# Antibody Recognition of a DUF6455 Domain Through Its First Helix

## The Site and the Starting Interface

A phenylalanine on the first helix dominates this site, its aromatic ring met by both chains of the antibody. Arginines and an aspartate share the helix, so greasy and charged surfaces lie side by side. The target is the DUF6455 domain-containing protein from Rhodobacterales, and the binder is an antibody Fv.

Target sequence: MGFLSYFQRLDRAGRLFNGMADRMGVDVRADNGSEAGVAAYRGALMRCANCARPETCAGWQVEHHTAAAPPDYCRNRDVLEAMMRS

Starting Fv, heavy chain then light chain: VH: EVQLLESGGGVVQPGGSLRLSCAASGFTSKTFANNWVRQAPGRGLEWVSAILRSTGLPYYADSVKGRFTISRDNSKNTLYLQMNSLRAEDTAVYYCAKSETIGDSDYDPGAIIYWGQGTLVTVSS VL: DIVMTQSPLSLPVTPGEPASISCRSSQSLLDSDGDNWLDWYLQKPGQSPQLLIYLASNRFSGVPDRFSGSGSGTDFTLKISRVEAEDVGVYYCMQGMQLPYTFGQGTRLEIK

Predicted complex (target, then binder):
Amino acid sequence: MGFLSYFQRLDRAGRLFNGMADRMGVDVRADNGSEAGVAAYRGALMRCANCARPETCAGWQVEHHTAAAPPDYCRNRDVLEAMMRS
Amino acid sequence: EVQLLESGGGVVQPGGSLRLSCAASGFTSKTFANNWVRQAPGRGLEWVSAILRSTGLPYYADSVKGRFTISRDNSKNTLYLQMNSLRAEDTAVYYCAKSETIGDSDYDPGAIIYWGQGTLVTVSS
Amino acid sequence: DIVMTQSPLSLPVTPGEPASISCRSSQSLLDSDGDNWLDWYLQKPGQSPQLLIYLASNRFSGVPDRFSGSGSGTDFTLKISRVEAEDVGVYYCMQGMQLPYTFGQGTRLEIK
Repeated sequence: MGFLSYFQRLDRAGRLFNGMADRMGVDVRADNGSEAGVAAYRGALMRCANCARPETCAGWQVEHHTAAAPPDYCRNRDVLEAMMRS
Repeated sequence: EVQLLESGGGVVQPGGSLRLSCAASGFTSKTFANNWVRQAPGRGLEWVSAILRSTGLPYYADSVKGRFTISRDNSKNTLYLQMNSLRAEDTAVYYCAKSETIGDSDYDPGAIIYWGQGTLVTVSS
Repeated sequence: DIVMTQSPLSLPVTPGEPASISCRSSQSLLDSDGDNWLDWYLQKPGQSPQLLIYLASNRFSGVPDRFSGSGSGTDFTLKISRVEAEDVGVYYCMQGMQLPYTFGQGTRLEIK
């Protein structure tokens, strides 16, 4: 898969992950984070980029303005829930 | 109309620093990455760095890793390149450039579409 | 890095005649969806690069239909069916398959 396609996939993944975090009240930041925080964010983005249900996730987000948890299929559930507790 | 304008070029000694800016005007919702591409005098094009729109994550060519930092200020619609530890081989015209989808869908192909006019960086003792 | 090799590096052409530029990559640019991540740019004298062809064969908006791209995998060709004076400049192929993005050395097209 080409890097232009790779960047497009990552851009969509970024929008979906950030959108989910926003609904949960979690503030995720890559621009000024530690190396460990940036690595965790990159890992979360890769899980979203490889998600089998990106359109389902987008539709769910349209229907849910806030949420206590992501949908059950979300591979970033543990990361997002951990960020909520911090 | 989308327009990009680079600034901040100049003459510096080896080991010096410069900060380039790229001011963008015009509406664009299709950008997925912002790039720096350089062209040494009389030479070809070389991709230097990109920042992903949705995440702000930076990417670099090996030749500049650790010396250059790409960043952005979304409130000013401006892209930056902080260049440290400059070397003679960094002498080039530096272009900022936007990668955009060609079409309305996230699944449509993309390419580097908009380019600025370039700003010259000369590293000379 | 994927090495992009263009030929010829200099191409003098009589106006009205065809021109052909070759670009070869050191690795396949064909992805699993069947797309070739090869773009063509023109840099006219004193100007910034402009996109001509994307994904090997698609003309970008506003590009005259005398320009066409073809090829797959590692071998790509840009053709101009009838060269005009405004076509003078340096033509670059670029691979977008992987980082770092890499360009060919350029082909300088001149009117003889």

The prefixes H: and L: mark binder residues, numbered sequentially along each chain; residues without a prefix belong to the target. The central phenylalanine is Phe7. In the starting model H:Ala50, H:Leu52, H:Tyr59 and H:Phe32 pack against it, as do L:Leu99 and L:Tyr101. H:Ser54 hydrogen-bonds to Asp11, and H:Asp106 forms a salt bridge with Arg15.

Every structure and every binding result here is computed; none is measured. Whether any of these designs really binds is unknown. Each step alters the template, meaning the best-ranked design up to that point.

## The Arginines and the Phe7 Patch

The first step pairs H:S99A with H:D106V, both in CDR-H3. H:Ser99 only grazes Leu4, while H:Asp106 holds the salt bridge with Arg15. Together, the replacements are predicted to have no real effect on binding, and the template stays as it is. H:Val106 now packs on Arg12, and H:Ala99 has no steady contact. Nonpolar contact with one arginine may offset the lost charge pairing with the other.

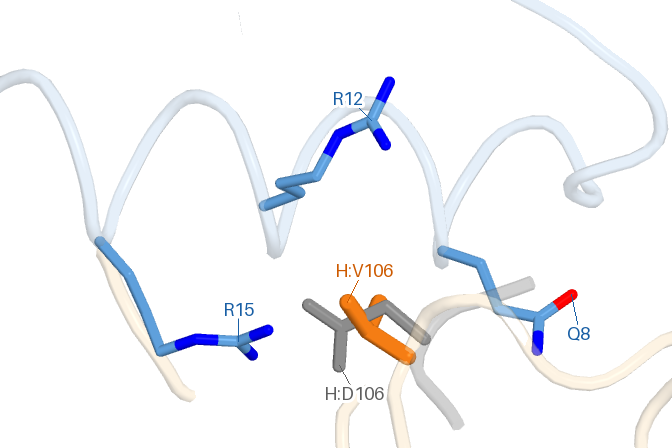
H:D106V, with the old side chain in gray, the new one in orange and target residues Gln8, Arg12 and Arg15 in blue. In every panel, a dashed line is a polar contact in that particular model; the text counts only contacts that most of the models share.

The next step combines H:D106I with L:Q98V. In the template, H:Asp106 pairs with Arg15 and L:Gln98, in CDR-L3, packs on Phe3. Following H:D106I and L:Q98V, the target is expected to be bound far worse than by the template, which is kept. The model offers no reliable complex from which to read new contacts. Both replacements remove polarity, but their shares in the loss cannot be separated.

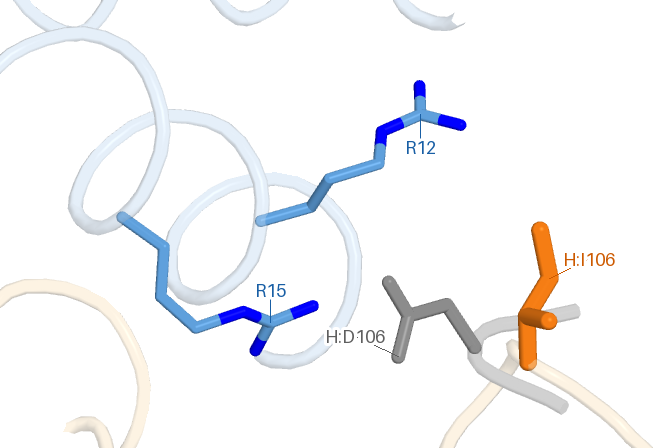
H:D106I laid onto the earlier design's pose, with Arg12 and Arg15.

H:Y59Q and H:A111E come next. H:Tyr59, in CDR-H2, packs on Phe7; H:Ala111, in CDR-H3, lies at the margin of Leu4. This pair is predicted to impair binding by a large margin, and the template is unchanged. No trustworthy pose emerges. Losing an aromatic ring beside Phe7 and placing a charge near Leu4 could each contribute.

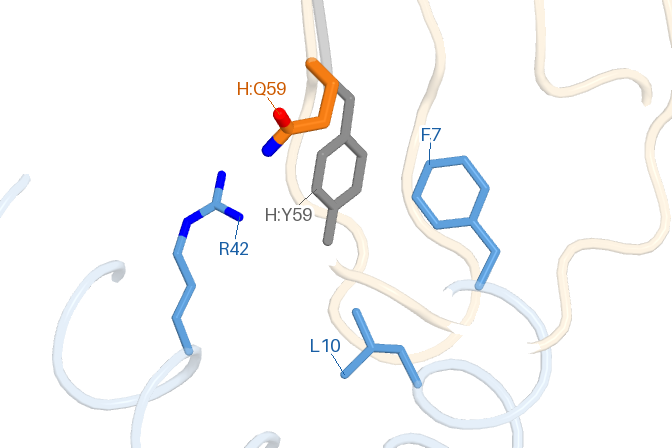
H:Y59Q laid onto the earlier design's pose, with Phe7, Leu10 and Arg42.

In the following step, H:F32K and H:L52R both act on the greasy patch. H:Phe32, in CDR-H1, packs on Leu4, Phe7, Gln8 and Asp11; H:Leu52, in CDR-H2, covers Phe7, Leu10 and Asp11. Placed in the template, the pair shifts predicted binding strongly and unfavorably, so neither replacement is kept. The new contacts cannot be assigned with confidence. Charged side chains are likely poor substitutes for nonpolar ones against Phe7 and Leu10.

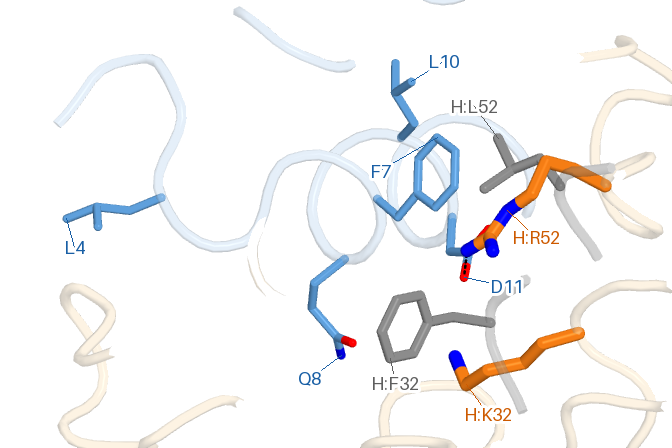
H:F32K and H:L52R, with Leu4, Phe7, Gln8, Leu10 and Asp11.

H:D106I returns, this time with L:D39K. H:Asp106 still bridges to Arg15, while L:Asp39, in CDR-L1, makes only marginal contact with Leu4. The combination is predicted to weaken binding, and the template stands. Its pose is too uncertain to interpret. Together the replacements remove two acids and add a base, which may suit an arginine-bearing surface poorly; neither is tested alone.

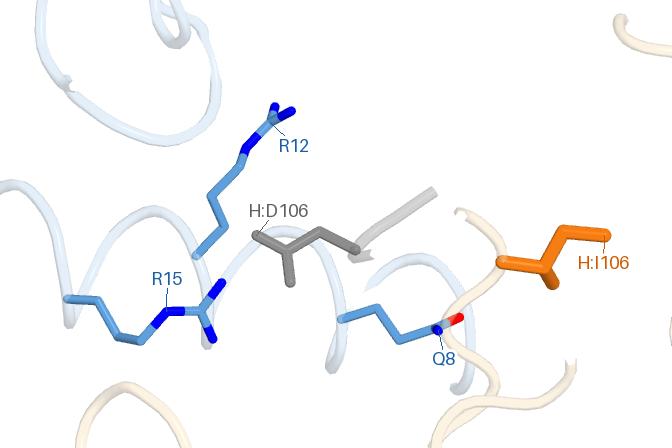
H:D106I laid onto the earlier design's pose, with Gln8, Arg12 and Arg15.

## The N-Terminal Loop and the Neighboring Helix

This step joins H:P109G, in CDR-H3, to L:W37Y, in CDR-L1. H:Pro109 touches Gln8 only lightly; L:Trp37 packs on Gly2, Leu4 and Ser5. Following these replacements, the target is predicted to be bound better than by the template, and both are carried forward. L:Tyr37 packs on Phe3, Leu4 and Ser5, and its side chain hydrogen-bonds to the backbone of Phe3 and Leu4. H:Gly109 keeps the same light contact with Gln8. Tyrosine's mix of ring and hydroxyl plausibly helps, though the glycine may matter too.

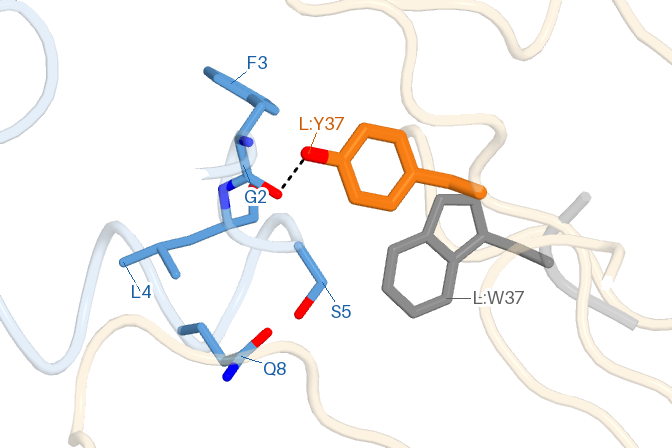
L:W37Y, with Gly2, Phe3, Leu4, Ser5 and Gln8.

H:Y107Q is made alone. In the new template, H:Tyr107, in CDR-H3, packs on Met1 and Arg12. The replacement is predicted to impair binding, and tyrosine remains. The model does not settle on a dependable arrangement for H:Gln107. With no companion to share the effect, the loss of aromatic surface is a reasonable explanation.

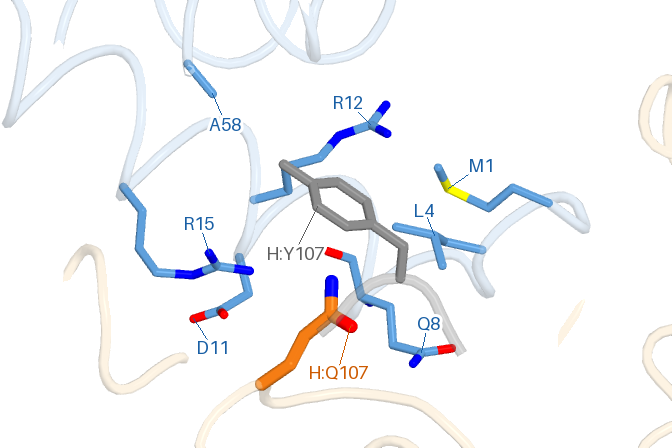
H:Y107Q laid onto the earlier design's pose, with Met1, Leu4, Gln8, Asp11, Arg12, Arg15 and Ala58.

H:A50I and H:L52I are placed side by side in CDR-H2. H:Ala50 packs on Phe7, and H:Leu52 on Phe7, Leu10 and Asp11. Together they are predicted to shift binding sharply in the unfavorable direction, and the template keeps alanine and leucine. The resulting complex is poorly defined. Both new residues are nonpolar, so polarity is not the problem; added bulk at position 50 is one possible cause.

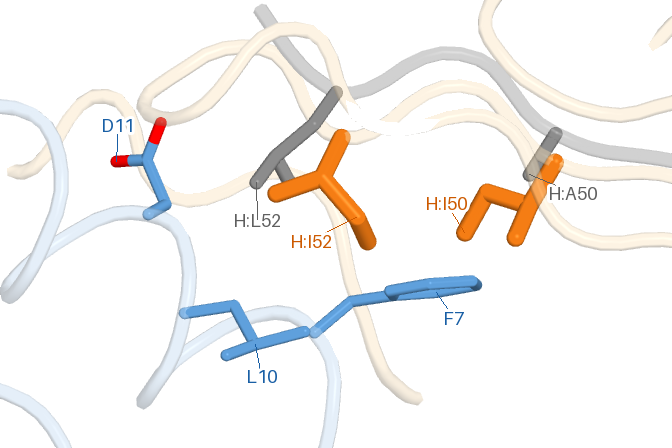
H:A50I and H:L52I laid onto the earlier design's pose, with Phe7, Leu10 and Asp11.

The next pair is H:F32H and H:G109Y. H:Phe32 packs on Phe7, Gln8 and Asp11, whereas H:Gly109 just reaches Gln8. These replacements are predicted to weaken binding greatly, and neither enters the template. Again, no new contacts can be trusted. Histidine is more polar than phenylalanine and may suit Phe7 less well, but the much larger residue at 109 could be equally responsible.

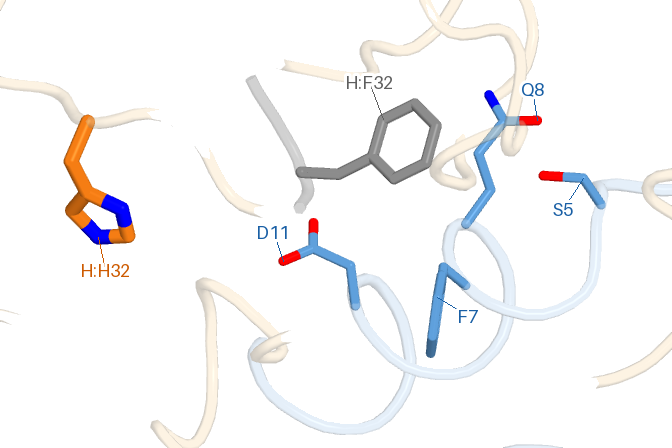
H:F32H laid onto the earlier design's pose, with Ser5, Phe7, Gln8 and Asp11.

## The Light-Chain Edge

L:L99G stands alone in CDR-L3, where L:Leu99 packs on Tyr6 and Phe7. Following it, the target is expected to be bound better than by the template, and glycine is carried forward. L:Gly99 retains only a slight touch on Tyr6. Elsewhere, the backbone of H:Arg53 gains a hydrogen bond to Asp11, H:Thr55 packs on Gly14 and H:Leu57 on Leu45, while H:Ala33 loses Phe7 and L:Asp31 and L:Asp33 lose Phe3. Removing bulk may let the chains resettle, though the contacts do not prove it.

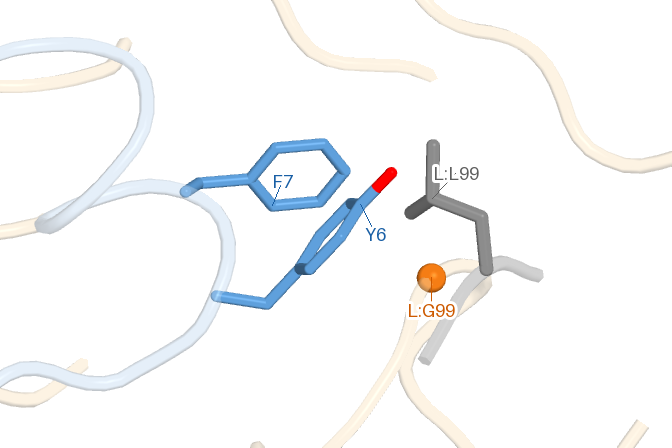
L:L99G, with Tyr6 and Phe7.

L:L55I, in CDR-L2, is combined with L:G96S, in CDR-L3. L:Leu55 barely meets Phe3, while L:Gly96 shares a backbone-to-backbone hydrogen bond with Tyr6. The pair is predicted to improve binding, and both replacements join the template. L:Ile55 now packs on Phe3, and L:Ser96 preserves the backbone bond. H:Tyr107 loses its packing on Glu55, and L:Tyr37 loses a hydrogen bond to the backbone of Gly2. Added nonpolar contact with Phe3 is a likely benefit, but serine's share remains unknown.

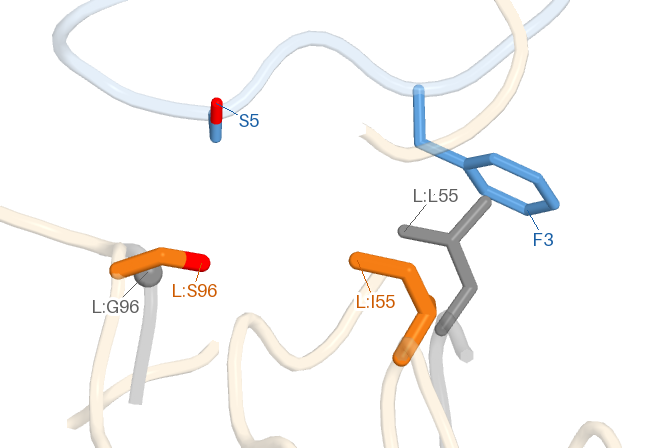
L:L55I and L:G96S, with Phe3 and Ser5.

## The Heavy-Chain Loops

H:P58A tests CDR-H2, where the backbone of H:Pro58 hydrogen-bonds to Arg42. Placed in the template, it is predicted to leave binding essentially where it was, and proline stays. H:Ala58 makes the same backbone bond, and H:Tyr107 regains packing on Glu55. The contact with Arg42 evidently does not depend on proline's side chain in this model.

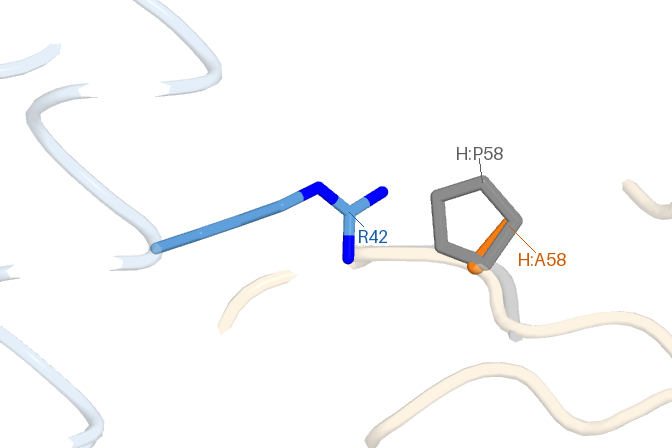
H:P58A, with Arg42.

H:S54I and H:Y59D also fall in CDR-H2. H:Ser54 makes backbone hydrogen bonds to Asp11 and Asn18, uses its side chain to bond with Asp11, and packs on Asp11, Gly14 and Arg15. H:Tyr59 packs on Phe7 and Leu10. Together the replacements are predicted to weaken binding, and the template is retained. H:Ile54 keeps the backbone bond to Asp11 but loses the side-chain bonds, the bond to Asn18 and the contact with Gly14. H:Asp59 keeps Phe7 but not Leu10, while H:Ala33 gains Phe7. Lost polarity at 54 and added charge at 59 may both count.

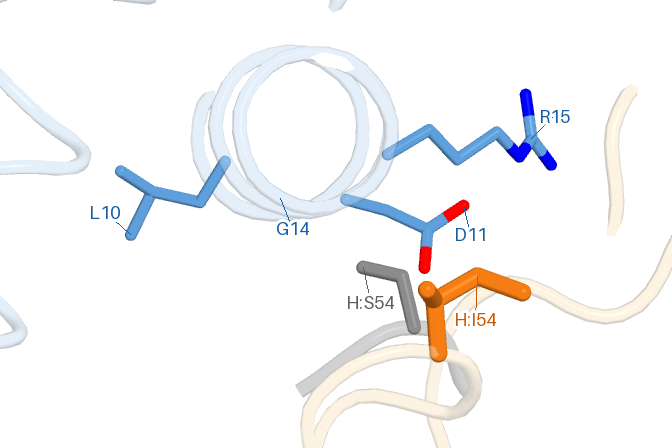
H:S54I, with Leu10, Asp11, Gly14 and Arg15.

H:T31S, in CDR-H1, and H:A111G, in CDR-H3, change residues without steady target contacts. Following them, the target is predicted to be bound better than by the template, so both are carried forward. Neither new residue touches the target steadily. Instead, the backbone of H:Glu100 gains a hydrogen bond to Gln8 and H:Ile102 packs on Leu4, while H:Phe32 loses Gln8 and Asp11. The effect appears indirect, and these contacts do not fully explain it.

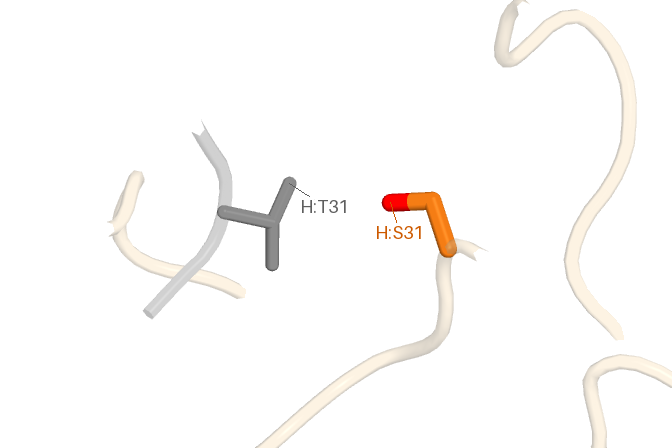
H:T31S, with the old binder laid onto the new pose; no target residue is close enough to be drawn.

H:I102Y alters a CDR-H3 residue that packs on Leu4, Arg12 and Arg15 and makes a backbone hydrogen bond to Arg15. It is predicted to make no real difference to binding, and isoleucine stays. H:Tyr102 keeps both arginines and the backbone bond but loses Leu4. Its aromatic surface may compensate for that loss.

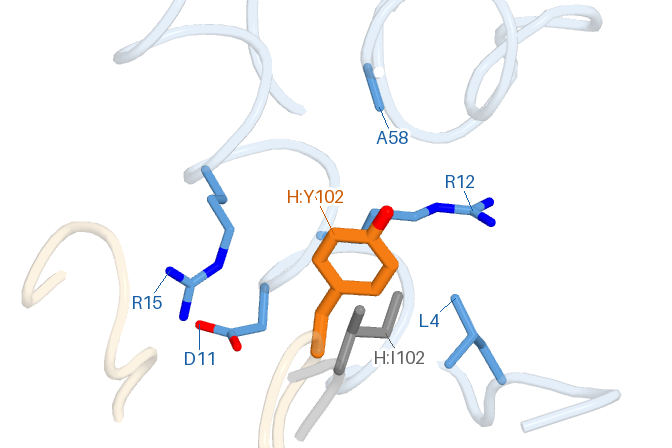
H:I102Y, with Leu4, Asp11, Arg12, Arg15 and Ala58.

## The Final Design

The best design is the template that includes H:T31S, H:P109G, H:A111G, L:W37Y, L:L55I, L:G96S and L:L99G. It is predicted to bind far better than the starting Fv, through a confidently modeled interface.

Final Fv, heavy chain then light chain: VH: EVQLLESGGGVVQPGGSLRLSCAASGFTSKSFANNWVRQAPGRGLEWVSAILRSTGLPYYADSVKGRFTISRDNSKNTLYLQMNSLRAEDTAVYYCAKSETIGDSDYDGGGIIYWGQGTLVTVSS VL: DIVMTQSPLSLPVTPGEPASISCRSSQSLLDSDGDNYLDWYLQKPGQSPQLLIYIASNRFSGVPDRFSGSGSGTDFTLKISRVEAEDVGVYYCMQSMQGPYTFGQGTRLEIK

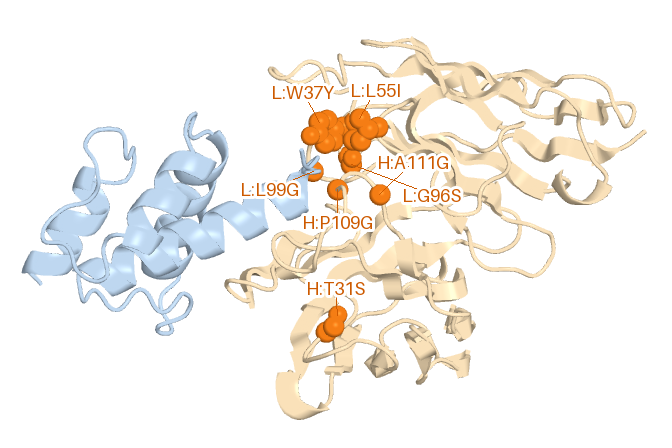
The whole final complex, with the target in pale blue, the binder in pale orange and the side chains that differ from the start as orange spheres.

## What This Target Wants from a Binder

The predictions favor a compact, mostly nonpolar surface over Phe7 and Leu10: alanine at H:50, leucine at H:52 and tyrosine at H:59. Phenylalanine at H:32 also appears worth keeping, although its contacts shift between templates. Every replacement tested at these four positions ranks worse, but always with a companion, so the case for each residue is suggestive.

Beside Asp11, a small hydroxyl residue at H:54 fits well, with the same reservation. At H:58 the backbone bond to Arg42 matters more than the side chain, since proline and alanine rank alike. Around Arg12 and Arg15, a salt bridge from H:106 seems dispensable: valine is tolerated there, while the isoleucine results are clouded by partners. Isoleucine and tyrosine serve equally at H:102. Tyrosine at H:107 is clearly preferred to glutamine in the one template where that change is tried.

On the light chain, the predictions favor tyrosine at L:37 for the N-terminal loop and isoleucine at L:55 for Phe3, though both arrive in pairs. Glycine at L:99 has the firmer support, having been tested alone. The main things to avoid are charge against the greasy patch and, more tentatively, extra bulk at H:50 or H:109. Residues away from the target still deserve attention, as H:31 and H:111 show together.